# A nanobody against Vibrio DNA ligase

Target, DNA ligase from Vibrio: MSQNQCPACHGELEWDGQYYCSECATHYRKVAYCPDCQTELERLQACGAVSYFCPQCSEQKSKRHPELRLVFQPVEDHLG

Starting nanobody, numbered sequentially along the chain: EVQLVESGGGLVQAGGSLRLSCVASGIPISNNMMAWYRQPPGNERDWVATIGPSSIRYADSVKGRFTVSRDNAKNTLYLQMNSLEPEDTATYYCWDEDDEIWGQGTLVTVSS

The predicted pose of the binder on its target:
Amino acid sequence: MSQNQCPACHGELEWDGQYYCSECATHYRKVAYCPDCQTELERLQACGAVSYFCPQCSEQKSKRHPELRLVFQPVEDHLG
Amino acid sequence: EVQLVESGGGLVQAGGSLRLSCVASGIPISNNMMAWYRQPPGNERDWVATIGPSSIRYADSVKGRFTVSRDNAKNTLYLQMNSLEPEDTATYYCWDEDDEIWGQGTLVTVSS
């Protein structure tokens, strides 16, 4: 399910090479946290697909886990 | 198994048009955030266009010439490319943000 929402205004995040909210004029990165221990998950890419790995649990975690937390954090835009 | 397969690339003269297709299998794409990227020879992949659930965005270099769309019945993403220029020569890739997967690419060569 595509539920990419701006954390500030709750509008749909767009994509211009990064996650972007046109209302807030802000770029974001997507961070996932382990459903069991809340450690930031690492993204593993294999065979053209991405999975999540928790380094603390030493396990892969499903992207579809109901308690997986996805957080959008602002990315500092480089001025000049 | 989830898979994206691009097609429609080829050799075309400058000023010409092509329509690229990206067929998705194993997942529906109707509400996904999908994008086209392109990789010119010897360069990094560059973002081209994005279609989201309710938004569409284009890179400045293609705006007005390229149109992204999708056909939900065929589970297919399209890129209509008009007024092609030699600098549009690249391998074009389809990307699904929701599933974070890429297609294999389809080569577009624009001759002058």

All structures and binding outcomes here are computed predictions, not laboratory measurements.

## Serine in place of Asn32, tryptophan in place of Ser55, tyrosine in place of Arg57

The variant is predicted to impair binding severely, and no reliable complex emerges. In the starting binder, Ser55 hydrogen-bonds to target Glu12 and Arg57 forms a salt bridge with target Glu14, while Asn32 has no steady partner. Aromatic rings may suit this acidic stretch poorly.

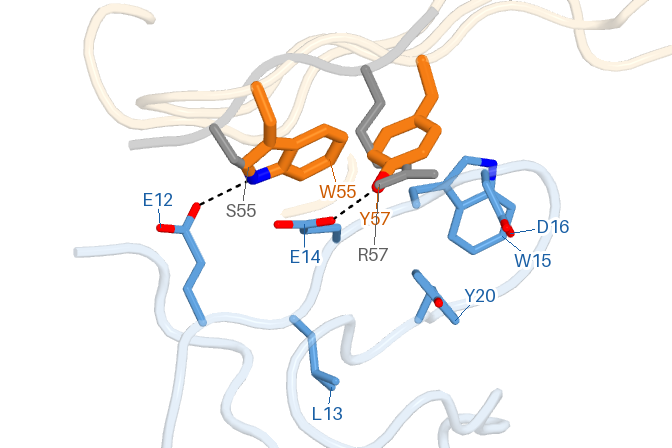
Tyrosine in place of Arg57 and tryptophan in place of Ser55 near target Glu12 and Glu14, with old side chains gray, new ones orange and target residues blue. The close-ups each come from a single predicted structure, whose polar contacts are dashed; the discussion ignores those that don't recur across predictions.

## Leucine in place of Thr50, tyrosine in place of Glu97

A large predicted loss follows, with the binder's placement uncertain. Leucine cannot reproduce Thr50's hydrogen bond to the backbone of target Trp15, nor tyrosine Glu97's salt bridge with target Lys30. Either edit could be responsible.

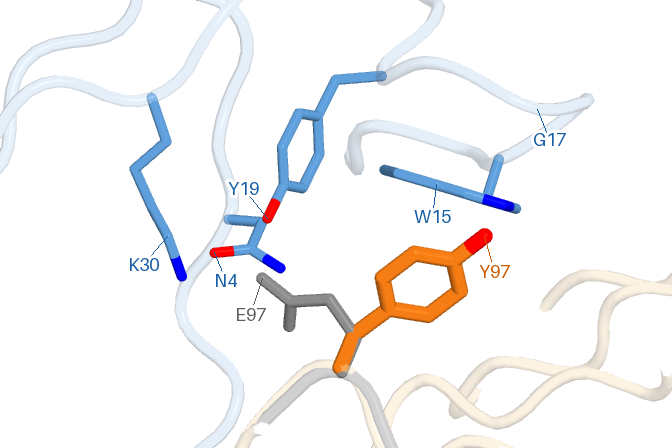
Tyrosine in place of Glu97, overlaid on the incumbent's pose near target Asn4, Tyr19 and Lys30.

## Phenylalanine in place of Thr50, glutamate in place of Asp98

The modelled interface improves, and this variant becomes the incumbent. Phe50, in CDR2, gives up threonine's hydrogen bond but lies against target Glu14 as well as Trp15. Glu98 finds no steady partner, so aromatic packing is the likelier explanation, though it is not isolated. Binder Met33 also reaches target Asn4, while binder Glu100 loses its salt bridge with target Lys30.

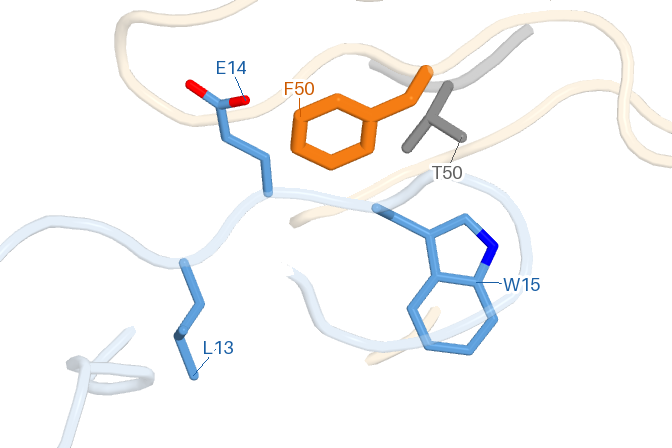
Phenylalanine in place of Thr50 beside target Leu13, Glu14 and Trp15.

## Leucine in place of Phe50, glutamate in place of Trp95, leucine in place of Ile101

The predicted loss is large, leaving no dependable pose. Phe50 and Trp95 both rest against target Trp15, whereas Ile101 only grazes target Gly48. Removing both rings and introducing a charge probably spoils the hydrophobic seat for Trp15.

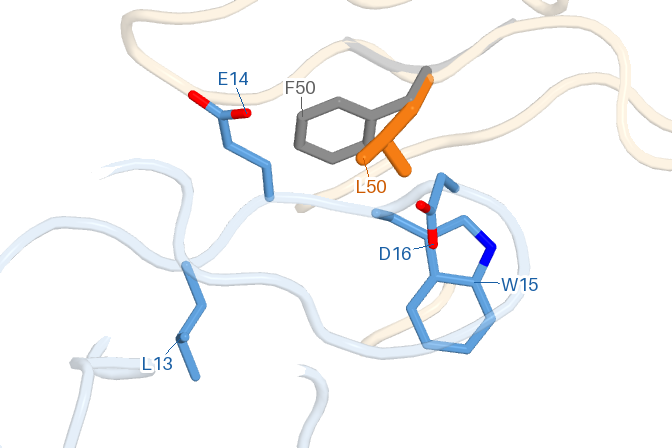
Leucine in place of Phe50, overlaid on the incumbent's pose near target Glu14 and Trp15.

## Aspartate in place of Phe50, glycine in place of Ser55

The modelled interface deteriorates sharply and cannot be placed with confidence. Aspartate trades a packing ring for a negative charge near target Glu14 and Asp16, which may repel it. Glycine also removes the hydroxyl that bonds to target Glu12.

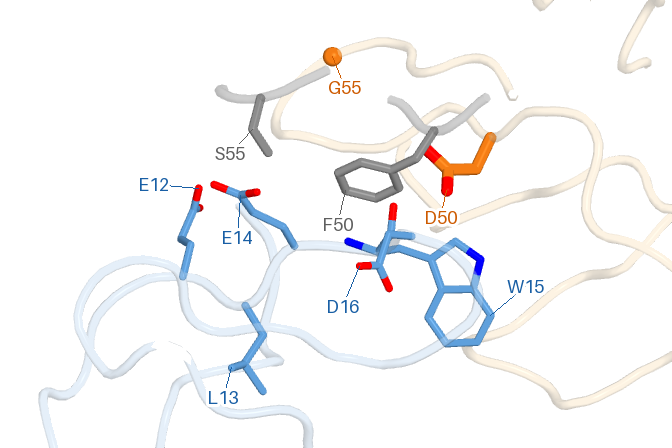
Aspartate in place of Phe50 and glycine in place of Ser55 along target Glu12 to Asp16.

## Aspartate in place of Asn31, lysine in place of Arg57, threonine in place of Ile101

Predicted binding is essentially unchanged, so the incumbent stays. Lys57 touches target Asp16, abandoning arginine's salt bridge with Glu14 and its contact with Tyr20. Positions 31 and 101 remain peripheral. A new salt bridge from binder Glu100 to target Lys63 may compensate.

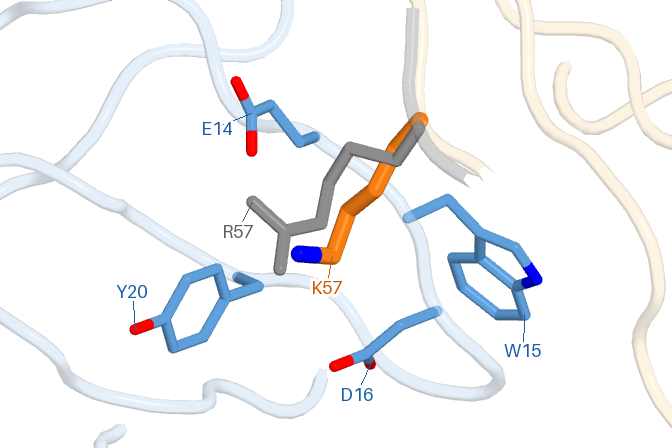
Lysine in place of Arg57 near target Glu14, Asp16 and Tyr20.

## Leucine in place of Phe50, phenylalanine in place of Trp95

These edits are predicted to impair binding greatly, and the pose becomes unreliable. Both keep hydrophobic character but shrink the side chains against target Trp15, suggesting that size and shape matter here too.

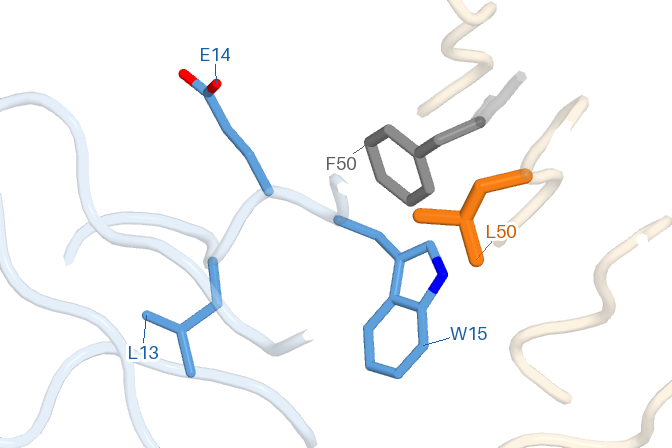
Leucine in place of Phe50 beside target Leu13, Glu14 and Trp15.

## Tyrosine in place of Ser55, isoleucine in place of Arg57, lysine in place of Glu100

The result is a steep predicted loss with no settled complex. The CDR2 edits remove polar partners for target Glu12 and Glu14. In CDR3, Glu100 pairs with target Arg43, so reversing its charge plausibly turns attraction into repulsion.

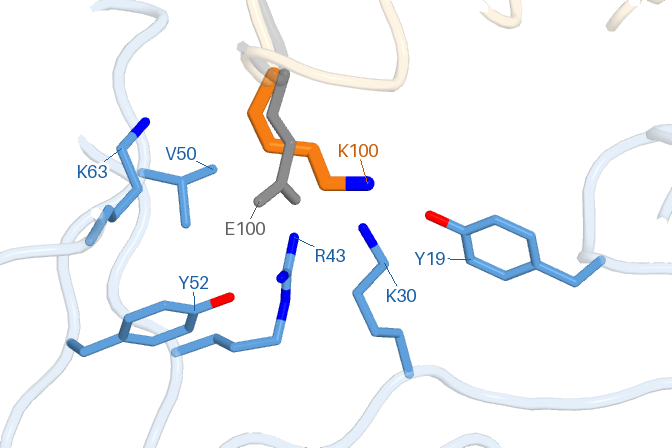
Lysine in place of Glu100, overlaid on the incumbent's pose near target Lys30, Arg43 and Lys63.

## Asparagine in place of Phe50, asparagine in place of Ser54, arginine in place of Ser55

The modelled interface deteriorates badly, and its geometry is uncertain. The ring against target Trp15 disappears along with both serines that bond to target Glu12. Arginine might complement that glutamate, but it does not rescue this combination.

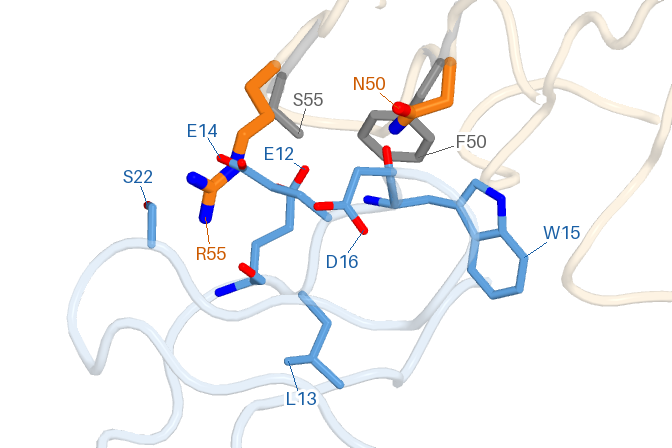
Arginine in place of Ser55 and asparagine in place of Phe50, overlaid on the incumbent's pose along target Glu12 to Asp16.

## Histidine in place of Asn31, glycine in place of Ser54, glycine in place of Ser55

Predicted binding holds about level, and the incumbent is kept. The serines' hydrogen bonds to target Glu12 vanish: Gly54 merely brushes the target, and Gly55, like His31, has no steady contact. Those bonds appear dispensable, which points to Asp50 as the problem in the earlier variant containing Gly55.

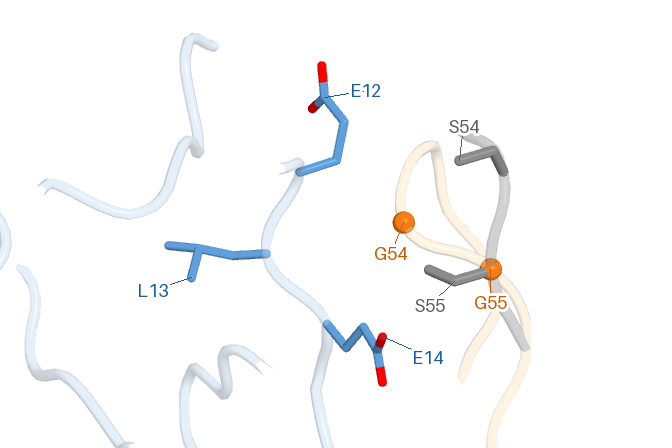
Glycine in place of Ser54 and Ser55 near target Glu12 to Glu14, with the old binder overlaid on the new pose.

## Isoleucine in place of Gly52, valine in place of Ser55, tryptophan in place of Glu97

Binding is predicted to suffer heavily, with no trustworthy pose. All three edits add bulk, and Gly52 and Ser55 both sit near target Glu12. Tryptophan also removes Glu97's polar links to target Asn4, Tyr19 and Lys30. Crowding is plausible, but its source is unresolved.

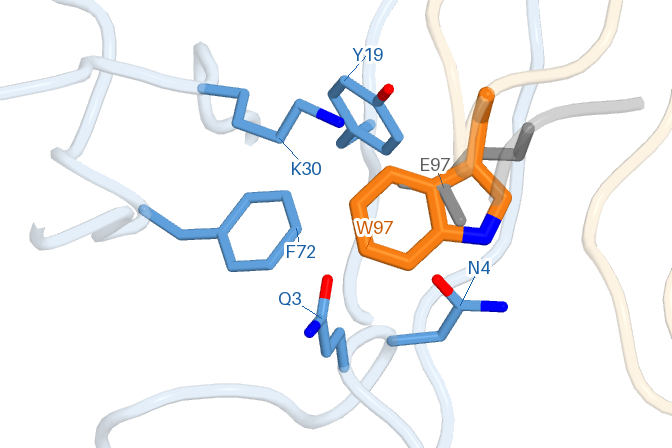
Tryptophan in place of Glu97 near target Asn4, Tyr19 and Lys30.

## Tyrosine in place of Met33, glycine in place of Ser55

This pair brings a large predicted loss and an ill-defined complex. Met33, in CDR1, fits among target Asn4, Glu14, Trp15 and Tyr19. Since Gly55 is tolerated in another variant, the rigid tyrosine ring is the likelier cause.

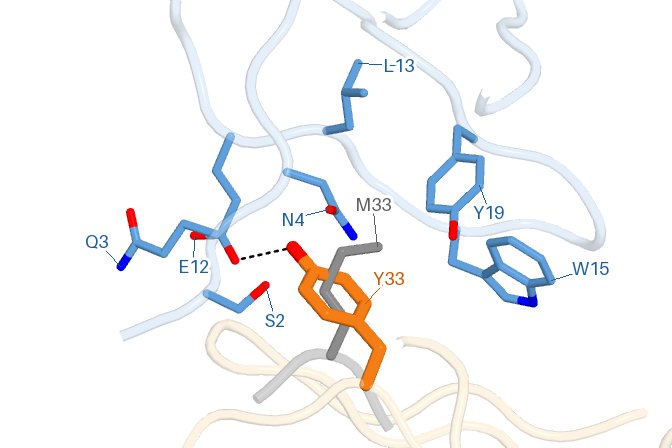
Tyrosine in place of Met33 near target Asn4, Trp15 and Tyr19.

## Histidine in place of Met33, threonine in place of Phe50, aspartate in place of Glu98

The modelled interface deteriorates greatly, and no convincing pose remains. Two edits restore starting residues, so this is the starting design with His33 alone. Beyond the loss of Phe50's packing, that suggests a polar ring substitutes poorly for flexible methionine beside target Trp15 and Tyr19.

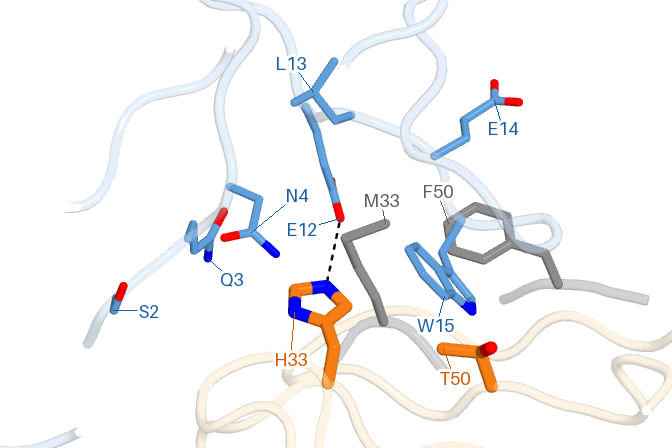
Histidine in place of Met33 and threonine in place of Phe50 near target Asn4, Glu14 and Trp15.

## Arginine in place of Pro53, lysine in place of Trp95, glutamine in place of Glu100

A major predicted loss results, with the binding mode unresolved. The edits remove proline's contact with target Glu12, the indole against target Trp15 and the charge that pairs with target Arg43. Their separate effects cannot be distinguished.

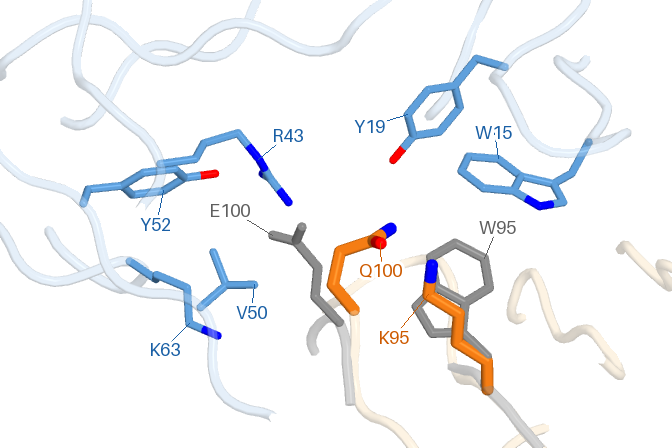
Glutamine in place of Glu100 and lysine in place of Trp95, overlaid on the incumbent's pose near target Trp15 and Arg43.

## Aspartate in place of Asn32, threonine in place of Pro53, isoleucine in place of Glu98

The variant is predicted to improve binding and becomes the incumbent. Previously idle, position 32 now forms a salt bridge with target Arg64. Thr53 hydrogen-bonds to target Glu12 through backbone and side chain, which proline cannot do. Ile98 rests against target Arg64, and its backbone bonds to Lys63. Binder Asp96 and Glu100 also gain salt bridges to these basic residues. Any of the edits may contribute.

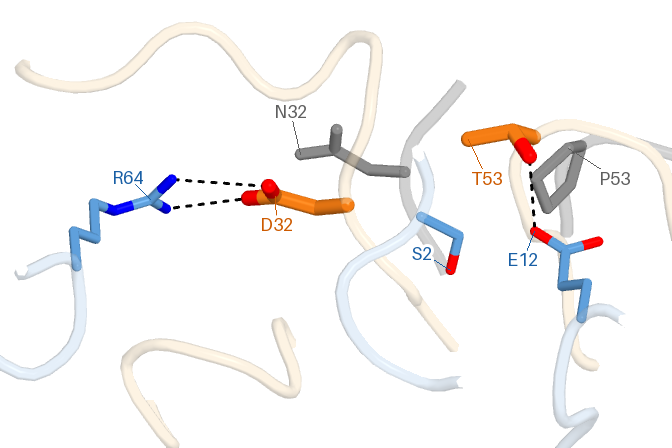
Threonine in place of Pro53 and aspartate in place of Asn32, with target Ser2, Glu12 and Arg64.

## Threonine in place of Ser55, valine in place of Glu97

The predicted loss is large, although a pose survives. Thr55 still touches target Glu14 but no longer bonds to Glu12. Val97 lies against target Trp15 and Tyr19, giving up glutamate's hydrogen bonds and its salt bridge with Lys30. Binder Met33 also loses contact with target Leu13 and Trp15, and binder Asp96 with target Arg64.

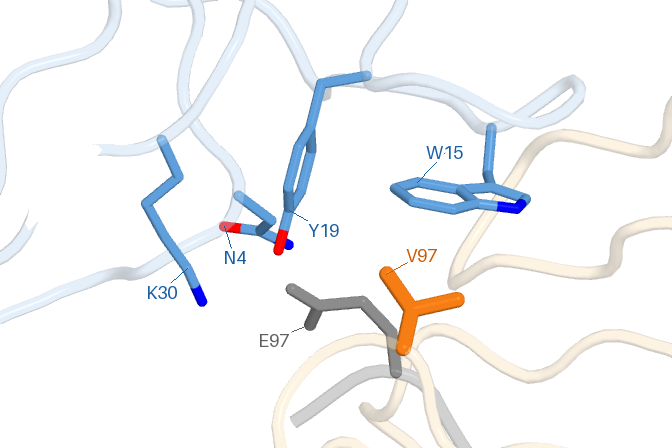
Valine in place of Glu97 near target Asn4, Trp15, Tyr19 and Lys30.

## Valine in place of Glu97, glycine in place of Asp99

This variant yields a predicted gain and takes over as the incumbent. Val97 again meets target Trp15 and Tyr19, now adding a backbone hydrogen bond to Tyr19. Gly99 exchanges aspartate's salt bridge with target Arg64 for a backbone bond to Lys63. Binder Trp95 reaches target Val50 and the backbone of binder Ile98 bonds to target Lys30, while binder Asp32 loses its salt bridge.

Valine alone therefore cannot explain the preceding loss. Either Thr55 is harmful, or Val97 needs the loop flexibility that Gly99 may supply.

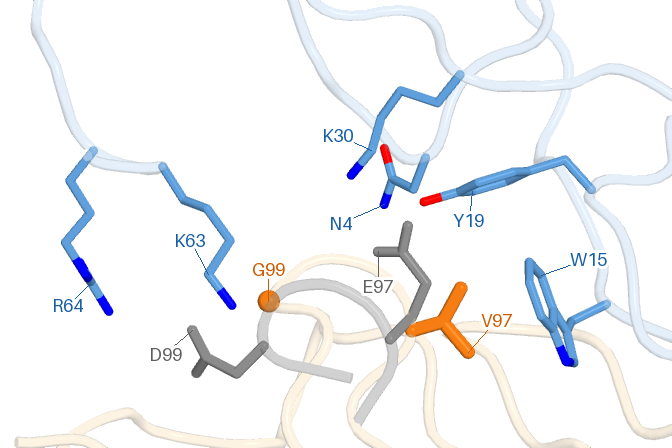
Valine in place of Glu97 and glycine in place of Asp99 near target Trp15, Tyr19, Lys63 and Arg64.

## The final design and what the target favors

The last incumbent is the best overall, with a confidently modelled interface and a large predicted gain over the start. It carries Asp32, Phe50, Thr53, Val97, Ile98 and Gly99.

Final sequence: EVQLVESGGGLVQAGGSLRLSCVASGIPISNDMMAWYRQPPGNERDWVAFIGTSSIRYADSVKGRFTVSRDNAKNTLYLQMNSLEPEDTATYYCWDVIGEIWGQGTLVTVSS

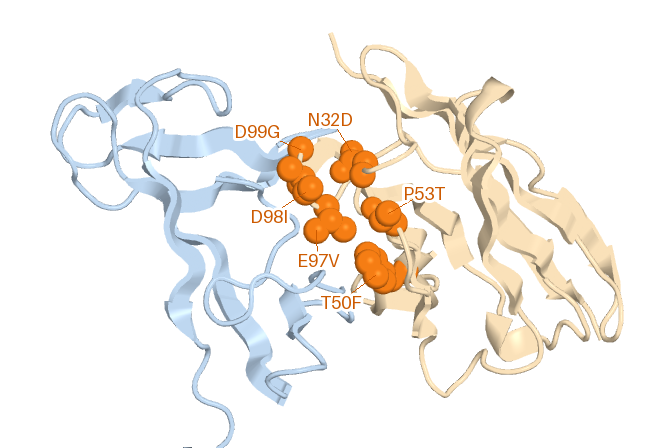
The final complex, with the target pale blue, the binder pale orange and side chains that differ from the start as orange spheres.

The predictions favor a hydrophobic seat for target Trp15, built from binder Trp47, Phe50, Trp95 and Val97, with a hydrogen bond from Tyr37. They favor large aromatics at 50 and 95, and flexible methionine at 33, beside target Tyr19. Val97 is favored only in company with Gly99 and Ser55.

Around that core, the predictions favor an acid at binder position 100, facing target Lys30 and Arg43. Backbone bonds from binder residues 97 to 100 and Trp102 further secure the loop. Near target Glu12 and Glu14, they favor small residues at binder positions 52 to 55 and a basic one at 57, although the serine hydrogen bonds and arginine's salt bridge appear dispensable.

The edits to avoid are rings at 33 or 97, leucine, aspartate or asparagine at 50, replacements for Trp95, anything larger than serine at 55, and loss of the charge at 57 or 100. These occur in variants with several edits, so most are warnings about combinations and remain untested singly.